User: The target is a response regulator from Fibrobacterota: MNTPPKILIIDDSHDALDMLEIMLYKEYDIMTSLNGFDGLKRAEEETPDLIITDIMMPVMDGIRLFNNLKKQSKTAHIPVIAVTSFLKKITRRSLRNIGFDAVISKPFDRKLILDTINKILLKAVPVETSNDGPQT

The starting nanobody, numbered sequentially along its chain, is: QVQLVESGGGLVQAGDSLRLSCAASGRTDGIRVLGWFRQAPGKERERVASILASSGATDYADSVKGRFTISRDNAKRTLYLQMNTLKPEDTAVYYCAAYFSPRRSYWGQGTQVTVSS

Here is the predicted structure of the unmutated complex.
Amino acid sequence: MNTPPKILIIDDSHDALDMLEIMLYKEYDIMTSLNGFDGLKRAEEETPDLIITDIMMPVMDGIRLFNNLKKQSKTAHIPVIAVTSFLKKITRRSLRNIGFDAVISKPFDRKLILDTINKILLKAVPVETSNDGPQT
Amino acid sequence: QVQLVESGGGLVQAGDSLRLSCAASGRTDGIRVLGWFRQAPGKERERVASILASSGATDYADSVKGRFTISRDNAKRTLYLQMNTLKPEDTAVYYCAAYFSPRRSYWGQGTQVTVSS
Repeated sequence: MNTPPKILIIDDSHDALDMLEIMLYKEYDIMTSLNGFDGLKRAEEETPDLIITDIMMPVMDGIRLFNNLKKQSKTAHIPVIAVTSFLKKITRRSLRNIGFDAVISKPFDRKLILDTINKILLKAVPVETSNDGPQT
Repeated sequence: QVQLVESGGGLVQAGDSLRLSCAASGRTDGIRVLGWFRQAPGKERERVASILASSGATDYADSVKGRFTISRDNAKRTLYLQMNTLKPEDTAVYYCAAYFSPRRSYWGQGTQVTVSS
């Protein structure tokens, strides 16, 4: 892997942004945004390889952000993980049906988020059928 | 571009405290994360503690939580690791690291910490 994948993290909580950045900084090039509007703008400008977003954010929530990302050709292909404590009103299944590539409830550990990101990014790489045995 | 020099290691007894220092020189603007890592003989290097340059938020390995504290003094360009209640299991070479990105990190030469029972 020549260039580390670029990840944009969107959450209105400074603590949440800090936690995710300090968990991920060794593996990924991290960008952060404090709201959905800034996050959408940055996604268009920087074209990250993956977006992590909270659902409950003021003004533009994570679902509205997701819908706007999918409407634009520059960002429609970018996989999106929802990381949220807001599963009381919206089920994990509902978010997956909307189209989020993964849904993770807070709190979570570093292993869970890393494994989730790697699984999603690996799916974007074509795999030769003749070499579908060992991962070498 | 960035040079890191650790100091403060030594031989101590279990239960003792030590403070490690890491002096940074060169172009330090743009550092995203500073951290302490350690490597015991025959083991892989492991993260001990990290601090975000932007906010000062910290994270610790489970094995050192409550005993070790990472901190820094921006005026002196120095990163610290206060190690309290040392155990023989803490014996390792301790490295200071500065990350600009996953692929752009700078490391010190290391300082030995030996904890005898």

Reply: All structures and changes in binding discussed here come from computation, not from experiment.

User: The first candidate is P102L. The nanobody's Pro102, in CDR3, rests against the target's Pro4, Lys26, Glu27 and Tyr28. What happens with leucine?

Reply: It is predicted to bind far more weakly, and the model finds no convincing placement for it. Leucine reaches farther than proline's compact ring, so it may overcrowd this spot at the end of a target helix.

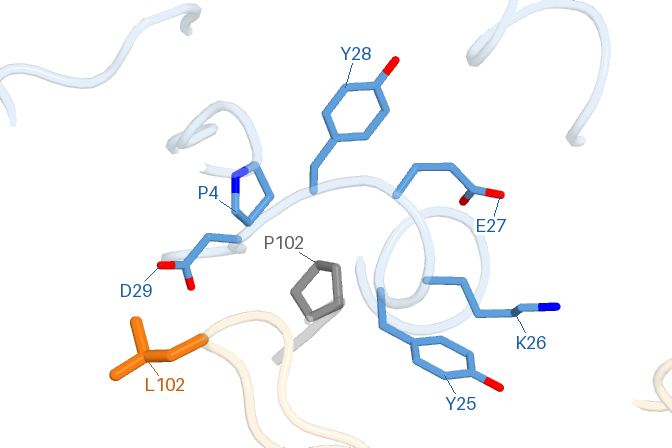
P102L by the target's Pro4 and Tyr25 through Asp29, with the old side chain gray, the new one orange and target residues blue, as in all close-ups. Dashes in these pictures mark polar contacts in a single prediction; the text follows the consensus of the predictions, so the two can differ.

User: What about L52F+D59H, in CDR2? Leu52 lies against the target's Asp18, Glu21 and Ile22, and Asp59 also touches Ile22.

Reply: The pair ranks much worse, with no reliable pose. A rigid phenyl ring might fit the helix surface poorly, and histidine removes a negative charge, but either swap could be responsible.

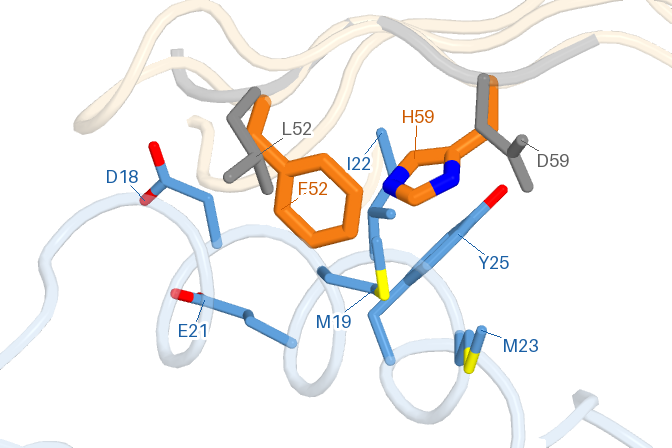
L52F+D59H near the target's Asp18, Glu21 and Ile22.

User: And A57G+R103K? Ala57 in CDR2 touches the target's Asp18. Arg103 in CDR3 leans on the target's Asn2 and Pro4 and hydrogen-bonds to the backbone of Met1 and Asn2.

Reply: This candidate is far less likely to bind, by the model, which cannot place it with confidence. Glycine gives up the methyl group beside Asp18, while lysine keeps the charge but lacks arginine's flat, many-pointed hydrogen-bonding head. Both losses could matter.

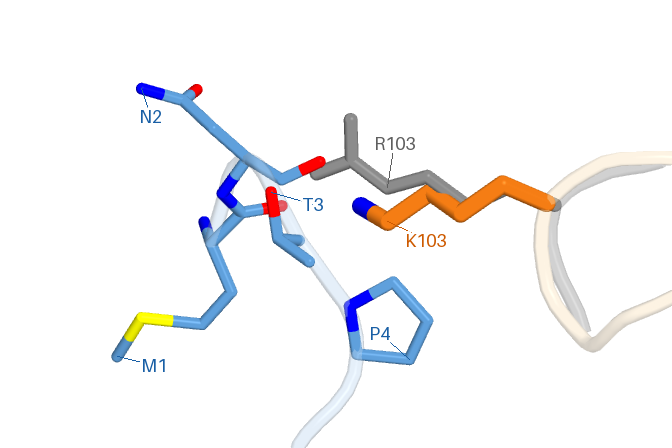
R103K beside the target's Met1 through Pro4.

User: How does P102E fare, putting an acid where proline meets the target's Pro4, Lys26, Glu27 and Tyr28?

Reply: The modelled interaction gets much weaker, and no dependable pose emerges. Glutamate could in principle pair with Lys26, but the acidic Glu27 and Asp29 are close too. Since leucine also does badly, size or the loss of proline's rigidity may be the shared problem.

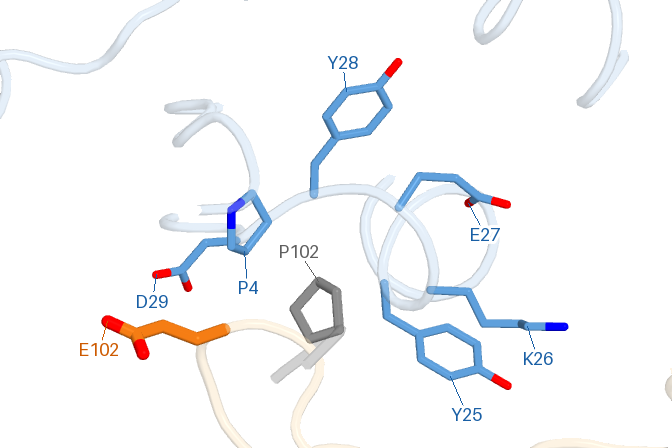
P102E among the target's Pro4, Lys26, Glu27, Tyr28 and Asp29.

User: Next is D59A+Y99F. Asp59 touches the target's Ile22, and Tyr99 in CDR3 sits against its Tyr25 and Lys26.

Reply: Together they are predicted to destabilize the complex greatly, leaving its arrangement uncertain. One swap removes a carboxylate and the other a hydroxyl. Neither old side chain shows a polar bond to the target in the parent, so the contacts offer little explanation.

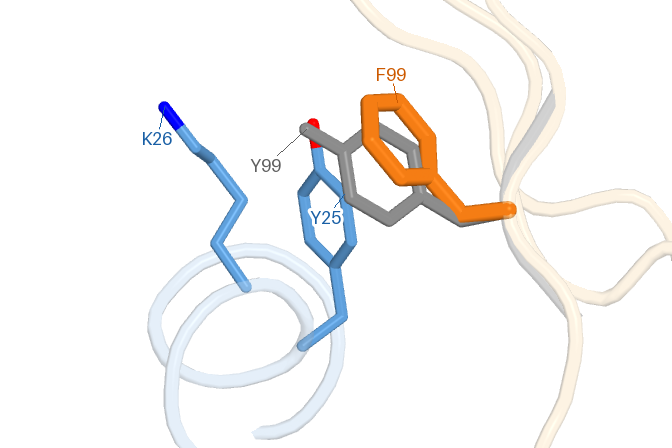
Y99F next to the target's Tyr25 and Lys26.

User: What does S50Y+T58F do in CDR2? Ser50 contacts the target's Ile22 and Tyr25, hydrogen-bonding to the latter, while Thr58 only grazes Ile22.

Reply: It ranks far below the parent and has no trustworthy pose. Serine's snug position probably leaves little room for a tyrosine ring, although the phenylalanine may share the blame.

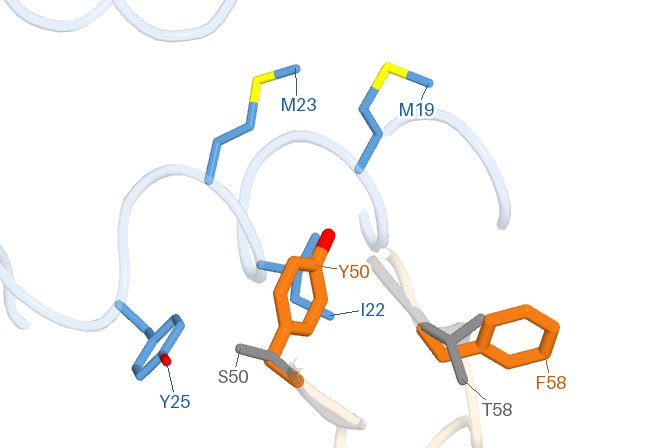
S50Y+T58F by the target's Met19, Ile22, Met23 and Tyr25.

User: Consider V33E+R103L. Val33 in CDR1 rests on the target's Tyr25, and Arg103 bonds to the backbone at the target's N-terminus.

Reply: Predicted binding is much weaker, again without a settled pose. Glutamate puts a charge where a hydrophobic group meets an aromatic ring, and leucine's side chain cannot make hydrogen bonds. Either could plausibly hurt. The starting nanobody is still the parent.

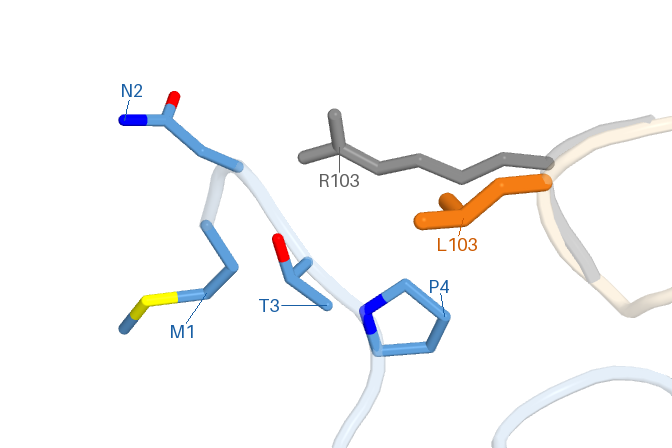
R103L near the target's Met1, Asn2, Thr3 and Pro4.

User: What about A57T alone, where alanine touches the target's Asp18?

Reply: It is predicted to bind more tightly and becomes the parent. Thr57 keeps the contact with Asp18 and adds a hydrogen bond to it. A small hydroxyl-bearing side chain suits an exposed carboxylate, which likely explains the gain.

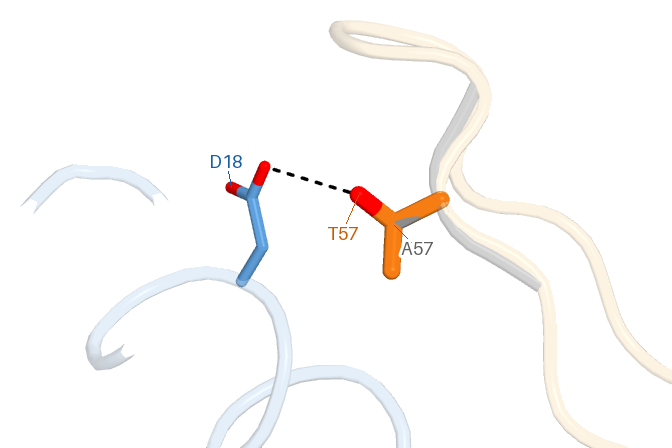
A57T beside the target's Asp18.

User: On that parent, how does V33I+L52F do? Val33 meets the target's Tyr25, and Leu52 its Asp18, Glu21 and Ile22.

Reply: It ranks much worse, and the model cannot settle where it sits. Both swaps add hydrophobic bulk against the same helix, perhaps more than fits. Phe52 has now appeared in two poor candidates, which makes it a suspect, though it has a companion swap each time.

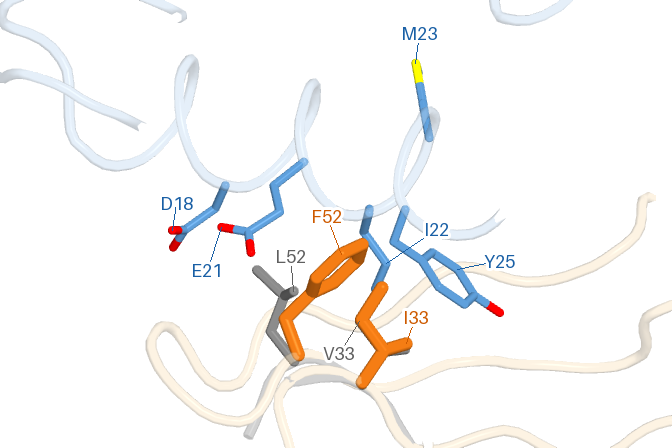
V33I+L52F along the target's Asp18, Glu21, Ile22 and Tyr25.

User: And V33N+P102M? These replace the valine on the target's Tyr25 and the proline against its Pro4, Lys26, Glu27 and Tyr28.

Reply: By the model, this one is far less likely to bind. It adopts a different pose, with Asn33 hydrogen-bonded to the backbone of the target's Leu121 and Met102 against His77 and Ala124. These contacts more likely reflect loss of the original fit than a useful new site. A polar residue at 33 or another long one at 102 could cause that.

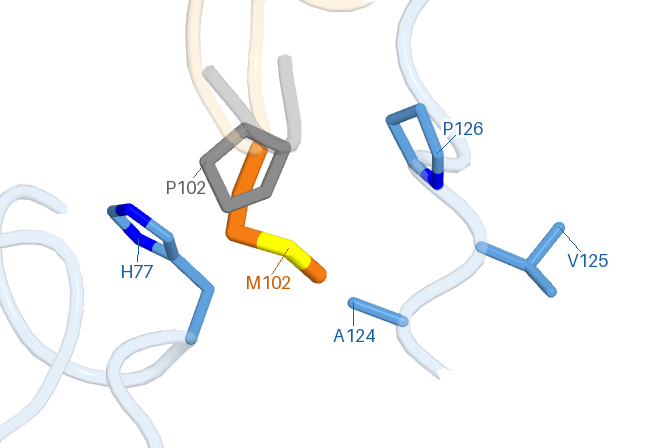
P102M with the target's His77, Ala124, Val125 and Pro126.

User: What happens with S101G+P102A in CDR3? Ser101 has no lasting contact with the target, and Pro102 still meets Pro4, Lys26, Glu27 and Tyr28.

Reply: The modelled interaction gets stronger, so both swaps carry forward. Ala102 stays against Pro4, Glu27 and Tyr28, gives up Lys26, and forms a hydrogen bond through its backbone to the target's Asp29, in a strand. Gly101 just brushes Tyr25 and Asp29.

Unlike proline, alanine has a backbone NH to donate, and glycine may help the loop bend into place, though the credit cannot be divided. Leucine, glutamate and methionine have that NH too, so their trouble at 102 seems more likely to be size, with the caveat that none had Gly101 beside it.

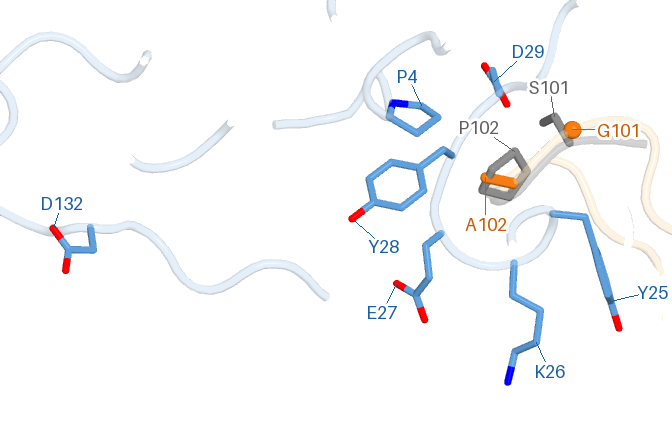
S101G+P102A by the target's Pro4 and Tyr25 through Asp29.

User: How about Y99M, replacing the ring that sits against the target's Tyr25 and Lys26?

Reply: It is predicted to destabilize the complex severely. The pose shifts, and Met99 touches the target's Pro126 instead. The nanobody also loses the hydrogen bonds from Arg32 to the Ile30 backbone and from Ser50 to Tyr25, plus the contact of framework Phe37 with Lys26. Tyr99 appears to anchor the arrangement in a way flexible methionine cannot. Since phenylalanine was also part of a poor candidate, a ring alone may not suffice.

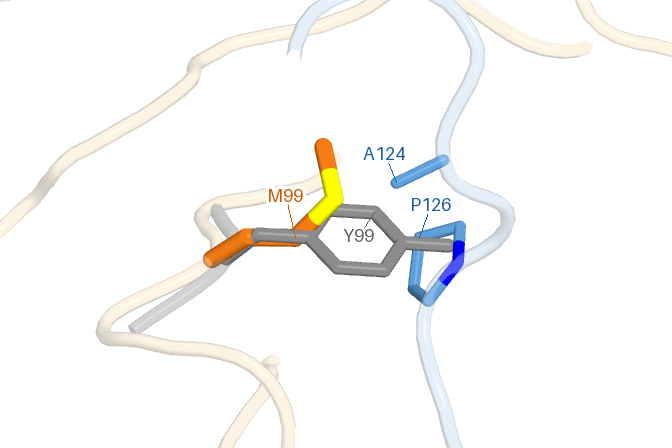
Y99M near the target's Ala124 and Pro126.

User: What does S55Y do? Ser55 in CDR2 hydrogen-bonds to the target's Asp18.

Reply: It ranks worse, so the parent stays. Tyr55 lies against the target's His14 and Asp18 without that hydrogen bond, which the nanobody's Ser54 now supplies. Meanwhile Phe37 loses contact with Lys26, and Ser50 no longer packs against Tyr25. Accommodating the ring may nudge the nanobody away from those central contacts.

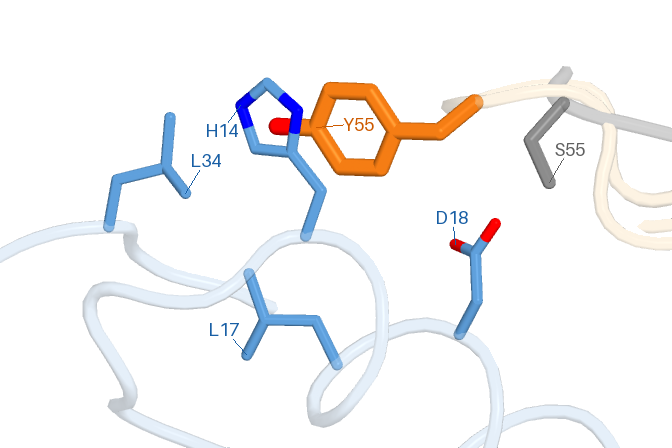
S55Y among the target's His14, Leu17, Asp18 and Leu34.

User: Next comes R104Y+S105P in CDR3, where neither old residue touches the target consistently.

Reply: This candidate is predicted to bind more tightly and becomes the parent. Tyr104 only skims the target's Asn2, and Pro105 makes no stable contact. The gains are next door: Ala102 now packs against Asp29, while Arg103 forms a backbone-to-backbone hydrogen bond with Lys26 and also bonds to the backbone of Glu27. The pair probably shapes the loop so that its neighbors sit better.

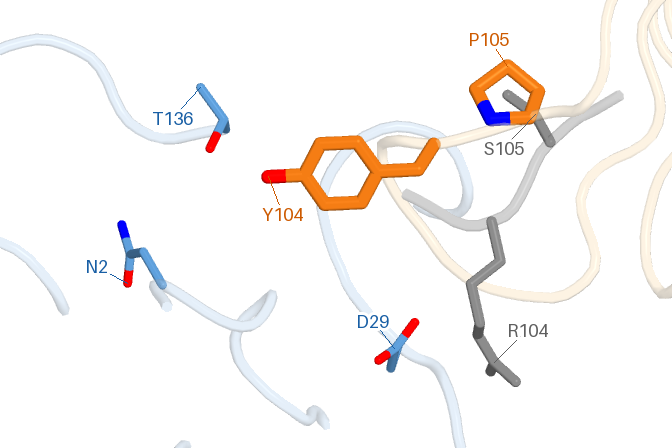
R104Y+S105P with the target's Asn2, Asp29 and Thr136.

User: And Y104V, where the tyrosine makes that light contact with the target's Asn2?

Reply: The modelled interaction gets far weaker. Val104 has no consistent contact, Ala102 loses both its hydrogen bond and its packing with Asp29, and Arg103 loses its backbone bond with Lys26. Pro105 is still present, so it cannot maintain those contacts with valine beside it. Tyrosine seems to support the loop's shape, whereas valine, branched close to the backbone, may favor another.

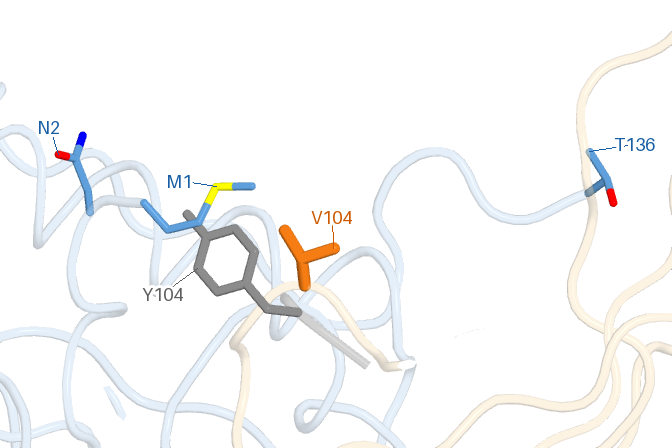
Y104V near the target's Met1, Asn2 and Thr136.

User: Which design is best overall?

Reply: The one carrying A57T+S101G+P102A+R104Y+S105P, which ranks far better than the start and has a confidently predicted interface: QVQLVESGGGLVQAGDSLRLSCAASGRTDGIRVLGWFRQAPGKERERVASILASSGTTDYADSVKGRFTISRDNAKRTLYLQMNTLKPEDTAVYYCAAYFGARYPYWGQGTQVTVSS

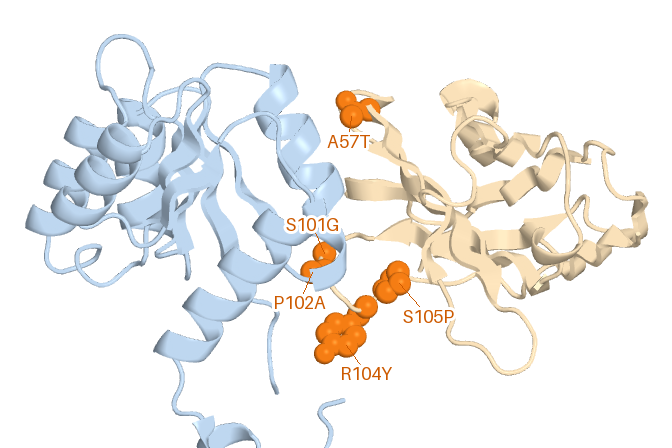
The whole final complex, with the target pale blue, the nanobody pale orange and side chains that differ from the start as orange spheres.

User: What does this target want from a binder?

Reply: The predictions favor a close fit along the target's helical stretch from Asp18 to Glu27. Asp18 suits small hydroxyl side chains, here the nanobody's Ser55 and Thr57. Ile22, Tyr25 and Lys26 are covered by Val33, Phe37, Ser50, Leu52 and Tyr99, with the evidence for tyrosine at 99 the most direct.

Charges pair up around that patch in the final model: the nanobody's Arg32 with Glu21, Arg103 with Glu27, and Asp59 with Arg110. Framework Arg47 also lies near the target's Arg110, a possible repulsion that no candidate addresses.

In CDR3, the model prefers small residues at 101 and 102, with backbone hydrogen bonds from the loop to Lys26 and Asp29, apparently supported by Tyr104 alongside Pro105. It disfavors long side chains at 102, methionine at 99, tyrosine at 55 and valine at 104. Extra bulk at 33, 50 or 52, polar residues at 33, and replacing Asp59 or Arg103 also look risky, though that evidence comes only from paired swaps.